# Mutations at the interface of an antibody Fv with NAD(P)H-quinone oxidoreductase subunit I

The target was NAD(P)H-quinone oxidoreductase subunit I (annotated as chloroplastic) from Methanosarcinales.

Target sequence: MANQMSFKKVKVSEECVGCGVCETVCPVNNLLEDGAEFDPDRAKLAIKVTNGEAAVDEEVCLTCGTCTFNCPSGAVYAEYEPRAS

Starting Fv, with VH and VL each numbered sequentially: VH: DVQLQESGPSLVKPSQTLSLTCSVTGDTIGEHFWSWIRKFPGNRLEYMGYVNKYGYLFYNPSLKSRISITRDTSKNQYYLDLNSVTTEDTATYYCANLQRGYWGQGTLVTVSA VL: DIVLTQSPATLSVTPGNSVSLSCRASQSIFFLLHWYQQKSHESPRLLIKYDDQRASGIPSRFRGRGRGTRFRLSINSVETEDFGMYFCQQAFIPLFTFGGGTKLEIK

Computed backbone of the complex, before any changes:
């Protein structure tokens, strides 16, 4: 059996234009937003646009990849690594 | 309570533009993303597109040449224009905030000569 | 495009019995699947988001379970108000497609 690649983390390249698609589609962000006491200024979002650029919080990101598939420019992308075998 | 309400004509002639308004109360369209979805006869749902809080637009590729979504945050409204309609565009049109699970009541638009 | 196949197309049940509805995706969508209910002449109602998270106000008799390509919605002890259409929707890749629906009807 050949090794498969595994999803390591989400990265953001210099091509990001701050469109906010990644922030919009992120399940972690959307589940936080459901909270009765949600405060976007204090929330620990998995991905957030700040000063025109997306930034990922790797501590809360679930590495589901939806932001990478939804990013129109490809600036939000997946870094992969070989699986151990 | 959050309420979404679609408004616009119920009958549109082929080749014309279908234009709908979604009026939102109880939430601001400056947050989240706001969608248009339609339901064809036979219960098939089709996602049409969205506008997000930064003003970014996503359009269903099959509609991309004909669809336009706009918004007016001062009126708390967002809009759908679908150009060059045919009878195959007959459907119930919904505006929705899919993140929060809010849907309008839906408006049936019939395209007929 | 991701195709969602719902089965069965129609499910007849006596109130008080339990049912399970299936949604299968043409490729992995991780856990990014939502379930909706739509009764006659009403708009869709969000039941379950992201596989297993009940939306606000949804009774505990509704439960979602799945991952990857296989998802199920369970309704324990069906009540008369539960009859109607049920749709799944994927939220993973653009063009957030819907399944064809399952009609839950009284036996």
């Amino acid at each position: 059996m050949a090794n498969q690649m595994s999803f390591k983390k989400v990265k953001v390249s210099e091509e990001c234009v701050g469109c906010g698609v990644c922030e919009t589609v992120c399940p972690v962000n959307n589940l936080l937003e459901d909270g009765a006491e949600f405060d976007p200024d204090r929330a620990k979002l998995a991905i957030k646009v700040t000063n025109g650029e997306a930034a990922v919080d790797e501590e809360v990101c679930l590495t589901c990849g939806t932001c990478t598939f939804n990013c129109p420019s490809g600036a939000v992308y997946a870094e992969y690594e070989p699986r151990a075998s | 309570d959050v309420q979404l309400q679609e408004s616009g004509p119920s009958l549109v002639k082929p080749s014309q533009t279908l234009s709908l308004t979604c009026s939102v109360t109880g939430d601001t369209i400056g947050e989240h993303f706001w969608s248009w979805i339609r339901k064809f006869p036979g219960n098939r749902l089709e996602y049409m597109g969205y506008v997000n809080k930064y003003g970014y637009l996503f359009y269903n590729p099959s509609l991309k040449s004909r669809i336009s979504i706009t918004r007016d945050t001062s009126k708390n409204q967002y809009y759908l224009d679908l150009n060059s309609v045919t009878t195959e565009d007959t459907a119930t049109y919904y505006c929705a905030n899919l993140q929060r699970g809010y849907w309008g009541q839906g408006t049936l638009v019939t395209v007929s000569a | 495009d991701i195709v969602l196949t719902q089965s069965p197309a129609t499910l007849s049940v006596t109130p008080g019995n339990s049912v399970s509805l299936s949604c299968r995706a043409s490729q992995s969508i991780f856990f990014l699947l939502h379930w909706y209910q739509q009764k006659s002449h009403e708009s869709p109602r969000l039941l379950i988001k992201y596989d297993d998270q009940r939306a606000s106000g949804i009774p505990s008799r509704f439960r979602g379970r799945g991952r990857g390509t296989r998802f199920r919605l369970s309704i324990n002890s069906v009540e008369t108000e539960d009859f109607g259409m049920y749709f799944c929707q994927q939220a993973f890749i653009p063009l957030f497609t819907f399944g064809g629906g399952t009609k839950l009807e009284i036996k």

All structures and binding effects were computed rather than measured, and may be mistaken.

## The light-chain loops and VH position 52

When VL L32P and VL F92W were introduced into the starting design, the initial baseline, predicted binding weakened. VL L32 in CDR-L1 had lain against target P27, C64 and T66, whereas proline reached only P27. In CDR-L3, tryptophan still covered target T66 and F69 and added a hydrogen bond to the C64 backbone. That bond may not have offset the lost packing.

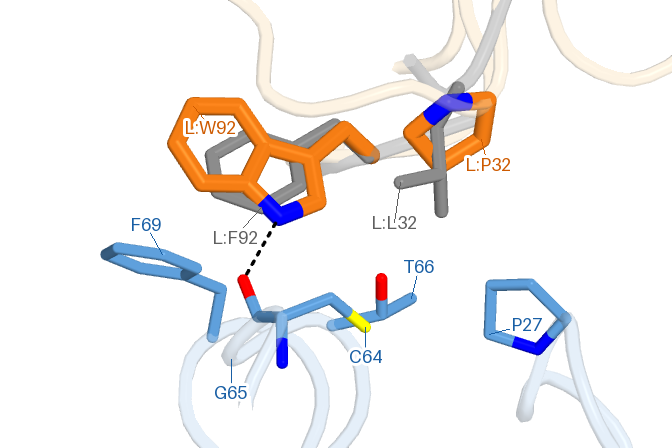
VL L32P and F92W beside target P27, C64, T66 and F69, with old side chains gray, new ones orange and target residues blue. In every panel, a dashed line is a polar contact in that particular model; the text counts only contacts that most of the models share.

The mutant with VH N52Q and VL A91L was probably neutral for predicted binding, and the baseline stood. VH N52 had hydrogen-bonded to target T24 and the backbone of C19 and G20. The longer glutamine kept only the C19 bond but leaned on V21, while VL L91 gained a backbone hydrogen bond with target T66. Gains and losses apparently balanced.

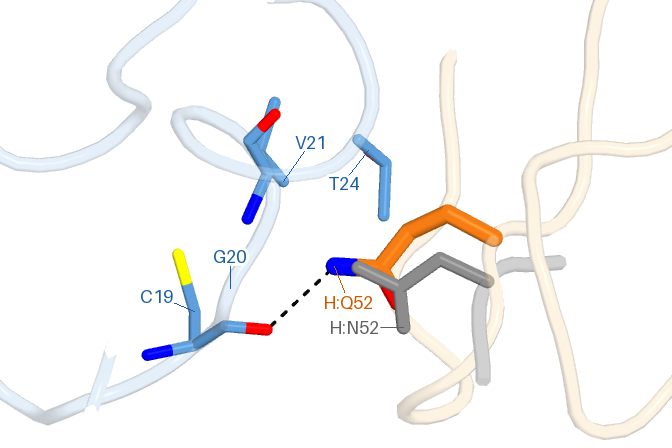
VH N52Q with target C19, G20, V21 and T24.

Against the baseline, VL P94D with VL F96G was predicted to give a far poorer binder. VL P94 had rested on target N70, and VL F96 had grazed V25 and N70. The mutant could not be placed reliably, so its contacts were unknown. Introducing a charge while deleting an aromatic ring may have unsettled CDR-L3.

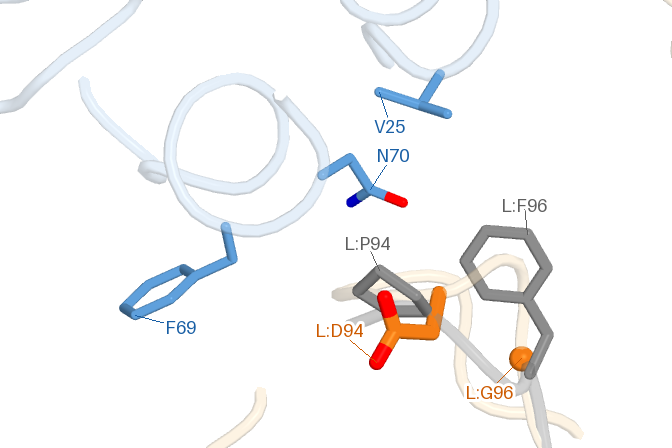
VL P94D and F96G laid onto the baseline pose, near target V25, F69 and N70.

## CDR-H3, CDR-H2 and the acidic surface

Due to VH R100Y and VL L32S, the modelled interaction was severely undermined, and no credible complex emerged. Tyrosine could not reproduce the salt bridge from VH R100 to target D34, and serine offered less surface than leucine to target P27, C64 and T66. Either loss could have contributed.

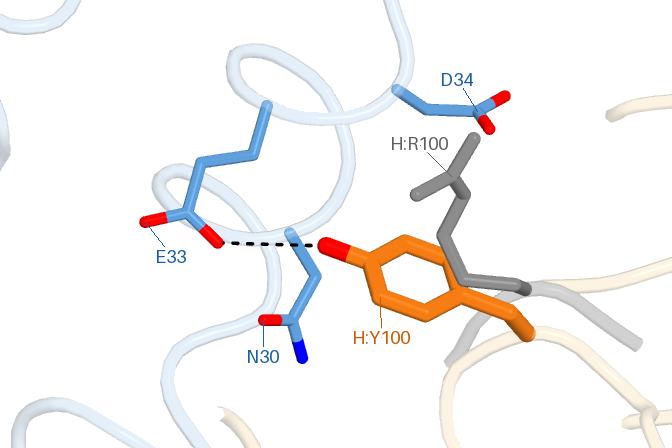
VH R100Y with target N30, E33 and D34.

When VH F33Y, Y54R and R100H were combined, predicted binding fell sharply and the binding mode became uncertain. VH F33 had touched target T24, while VH Y54 had covered target C19, G20 and V49 and hydrogen-bonded to E23. Arginine might complement E23 but lacks that flat ring. Histidine, short and mostly neutral, was an unlikely partner for a salt bridge with target D34.

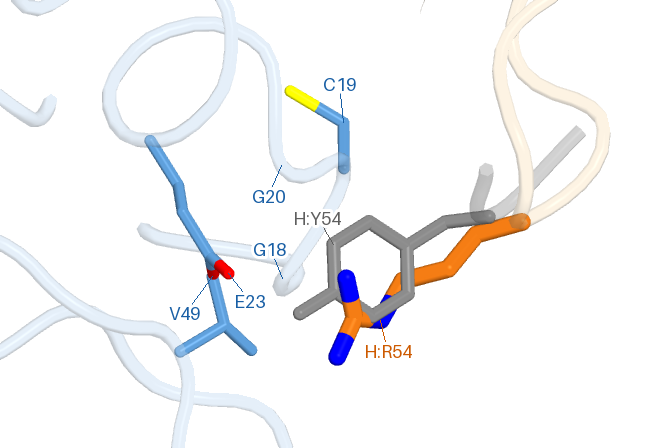
VH Y54R superimposed on the baseline pose, near target C19, G20, E23 and V49.

The mutant carrying VH F33Y, VH R100T and VL F30L was probably a much worse binder, with no dependable predicted orientation. It added a hydroxyl to the ring beside target T24, removed the charge facing D34, and replaced the aromatic group on C64. The loss of VH R100 recurred here, but so did VH F33Y, leaving the cause unresolved.

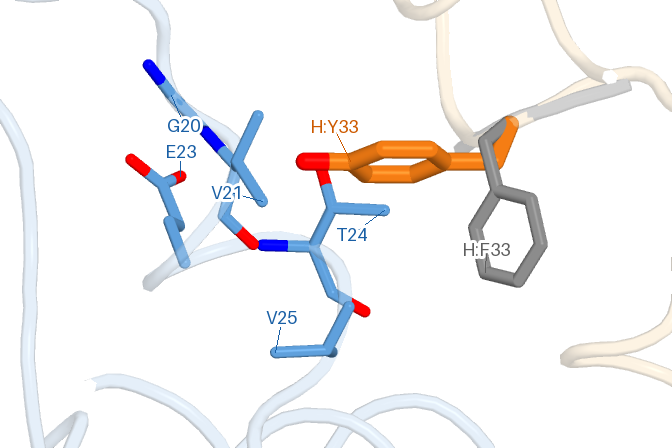
VH F33Y placed on the baseline pose, near target E23, T24 and V25.

Against the baseline, VH N52K, VH Y54H and VL Y50D were predicted to make a far weaker binder, whose position was unresolved. Lysine replaced the compact amide bonded to the target's C19–G20 backbone, and histidine shortened the ring reaching E23. VL Y50 had lain across target P27, N30 and L31 and hydrogen-bonded to N30. Aspartate plausibly suited this partly nonpolar patch poorly, particularly on an acidic target.

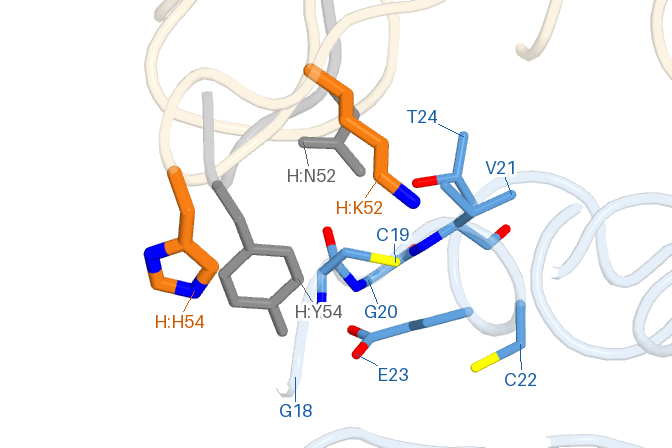
VH N52K and Y54H overlaid on the baseline pose, near target C19, G20, E23 and T24.

## VH position 56 and the surrounding contacts

Owing to VH Y56K, VL K49M and VL I93N, the computed interaction deteriorated greatly, leaving no trustworthy pose. VH Y56 had rested on target C19, V21 and P72, and VL I93 on target F69, so both nonpolar contacts received more polar side chains. Methionine also removed the charge with which framework residue VL K49 paired with target D34.

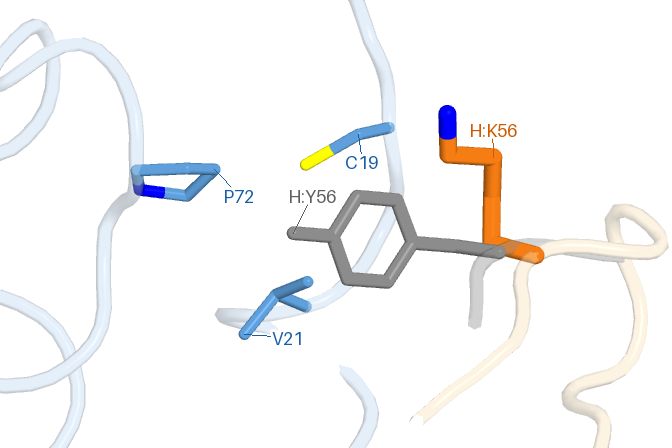
VH Y56K with target C19, V21 and P72.

When VH F33Y, VH Y56D and VL F31Y were introduced, predicted binding again dropped steeply, without a reliable structure. Aspartate put a charge where a ring had met target V21 and P72. VL F31 had occupied a hydrophobic patch of target P27, L62 and C64, where an added hydroxyl might have lacked a partner.

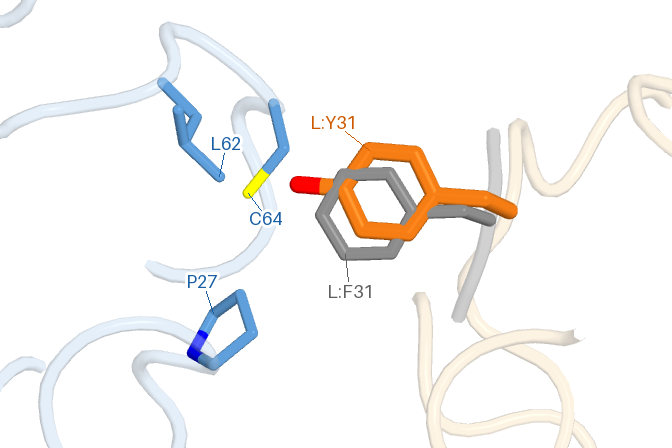
VL F31Y laid onto the baseline pose, near target P27, L62 and C64.

The pairing of VH Y56F with VL F30P probably made a far worse binder, for which prediction found no convincing arrangement. Phenylalanine preserved the ring that had faced target C19, V21 and P72. Proline removed the ring on target C64 and may have distorted CDR-L1, although a role for the missing tyrosine hydroxyl could not be excluded.

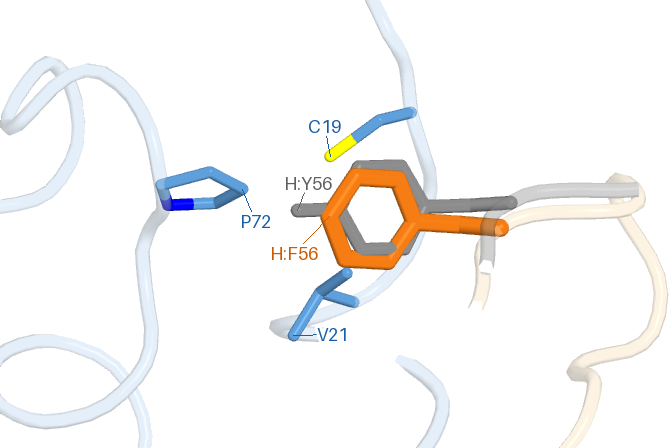
VH Y56F with target C19, V21 and P72.

## CDR-L3 and its partner loops

Relative to the baseline, VH Y54N, VH R100N and VL P94Y were predicted to leave a much poorer binder, with no well-defined complex. The asparagines could supply neither the aromatic surface over target G20 and V49 nor the charge for D34. Tyrosine also brought considerable bulk to the site beside target N70.

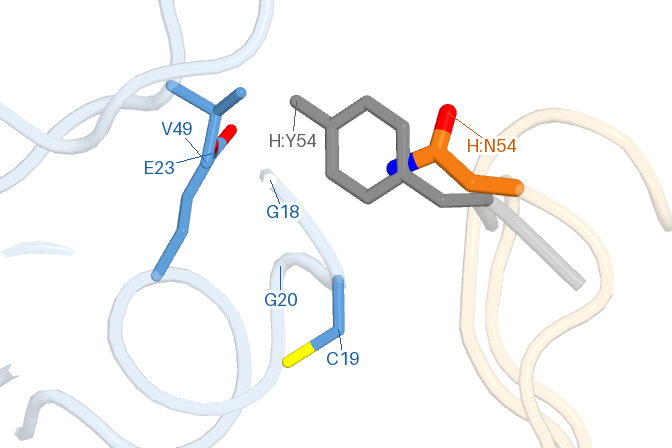
VH Y54N superimposed on the baseline pose, near target G20, E23 and V49.

Due to VL A55Q and VL P94L, the predicted interaction was reinforced, and this mutant became the baseline. Proline had contacted only target N70, whereas leucine reached V25 and formed a backbone hydrogen bond with N70. Glutamine merely brushed target D34, where alanine had made no stable contact. The contacts suggested leucine as the larger contributor, though it was not tested alone. Meanwhile, VH N52 loosened from target G20 and T24, and VH Y54 from target C19.

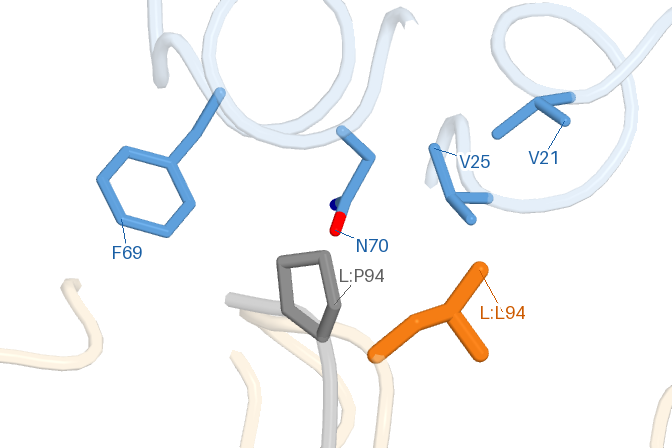
VL P94L with target V21, V25, F69 and N70.

When VL L32F, Y50R and F92L were added to this baseline, predicted binding was greatly weakened and the Fv could not be positioned with confidence. The mutations enlarged the residue on target P27, C64 and T66, exchanged the ring on N30 and L31 for a charge, and removed another ring from T66. Together they may have spoiled the light chain's fit.

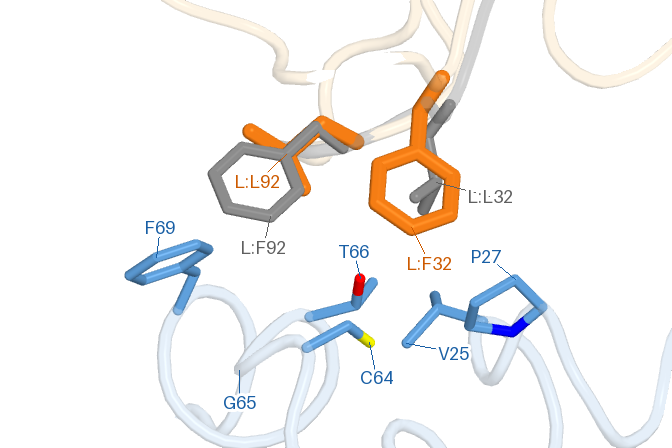
VL L32F and F92L with target P27, C64, T66 and F69.

## The heavy-chain rim and the T66–N70 helix

The combination of VH E31R, VL L32E and VL I93L was probably a better binder by prediction, and became the baseline. VH E31 had no persistent contact, whereas arginine lay against target P40 and presumably suited the acidic surroundings. VL E32 gave up target P27 and C64 but hydrogen-bonded to T66, indicating that this position need not be hydrophobic. VL L93 maintained the contact with target F69, while VL F30 left target C64 and VL F31 left target L62.

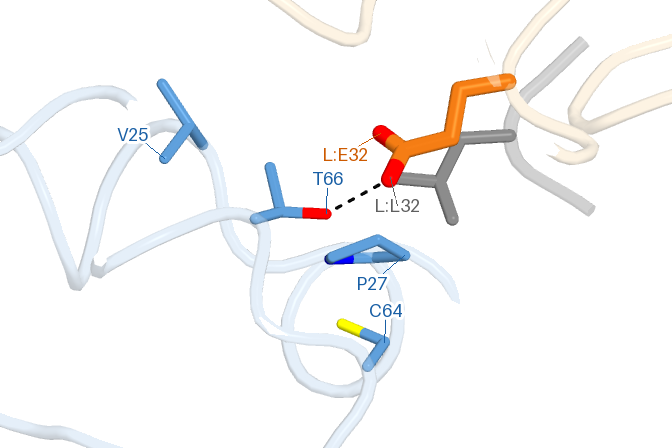
VL L32E with target V25, P27, C64 and T66.

Against that baseline, VH K53R with VH Q99S was predicted to give a better binder, and both were carried forward. Lysine had formed a salt bridge with target E23. Arginine, with its broader charged group, bridged E23 and D41 and lay on P40. Serine lost the contact with target N30 but kept the hydrogen bond to E33 and packed against it. Elsewhere, VH H32 met target F38 and VH Y54 bonded to the target V49 backbone, so the benefit may have been distributed.

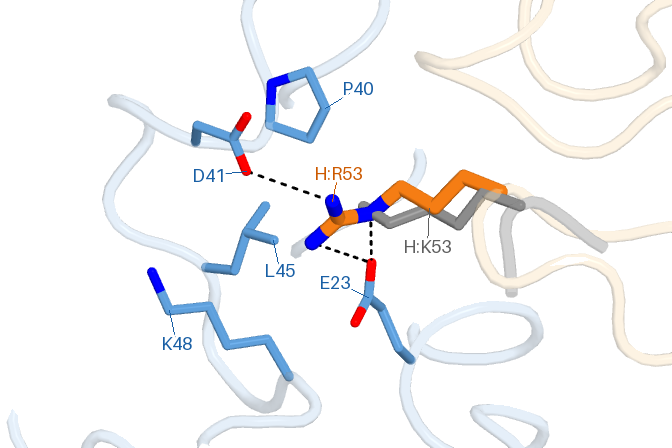
VH K53R with target E23, P40 and D41.

With VH R53G and VL F92V, the modelled interaction was undermined, and the baseline was retained. Glycine forfeited the contacts with target E23, D41 and P40. Valine still touched target F69 and kept the backbone bond to N70, but no longer covered T66. A new salt bridge from VH R31 to target E33 apparently could not compensate.

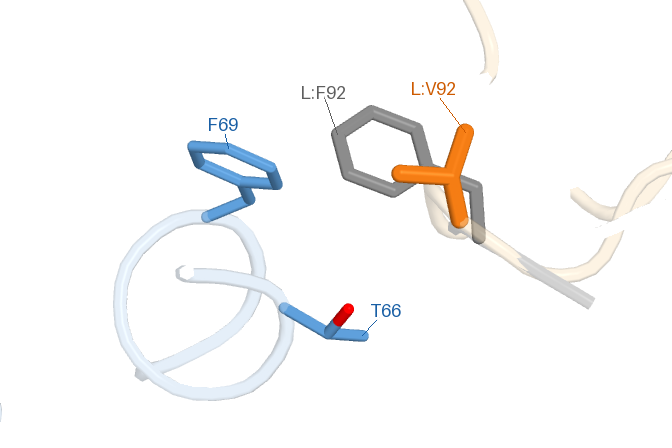
VL F92V with target T66 and F69.

When VH Y54T and VL L94F were introduced, predicted binding was much weaker, and the baseline stood. Threonine lost tyrosine's hold on target G20, E23 and V49, and phenylalanine lost leucine's on V25 and N70. The Fv shifted, also separating VH H32 from target E33 and VH R53 from target P40. One side chain may have been too short and the other too bulky.

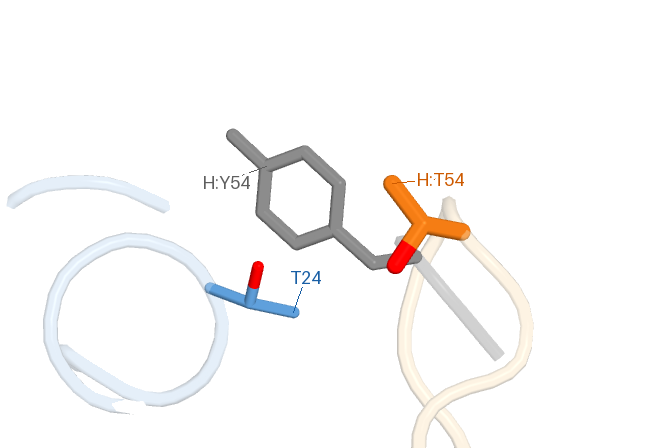
VH Y54T near target T24, with the previous binder laid onto the new pose.

## What the target asks of a binder

The best design carried VH E31R, K53R and Q99S with VL L32E, A55Q, I93L and P94L. It was predicted to bind far better than the starting Fv, through a confidently modelled interface.

Final sequence: VH: DVQLQESGPSLVKPSQTLSLTCSVTGDTIGRHFWSWIRKFPGNRLEYMGYVNRYGYLFYNPSLKSRISITRDTSKNQYYLDLNSVTTEDTATYYCANLSRGYWGQGTLVTVSA VL: DIVLTQSPATLSVTPGNSVSLSCRASQSIFFELHWYQQKSHESPRLLIKYDDQRQSGIPSRFRGRGRGTRFRLSINSVETEDFGMYFCQQAFLLLFTFGGGTKLEIK

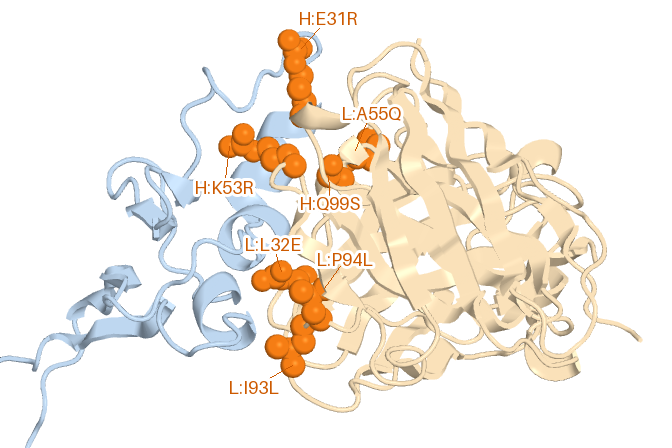
The final complex, with the target pale blue, the binder pale orange and side chains differing from the start as orange spheres.

The predictions favored positive charge toward the target's acidic residues: arginine at VH 53 for E23 and D41, arginine at VH 31 beside D39 and P40, and lysine at VL 49 for D34. Target E33 took hydrogen bonds from VH H32, S99 and, through its backbone, VH R100.

Aromatic side chains were favored at VH 54 over target G20 and V49, VL 50 over P27, N30 and L31, VL 31 over P27 and C64, and VL 92 over T66 and F69. Leucines at VL 93 and 94 suited target F69 and V25 respectively, and glutamate at VL 32 offered T66 a hydrogen-bond partner.

The predictions argued against replacing VH Y54, R100 or Y56, adding a hydroxyl to VH F33, placing proline at VL 30 or 32, and putting aspartate or an aromatic ring at VL 94. Since every mutant combined changes, these preferences remained inferences about the individual positions.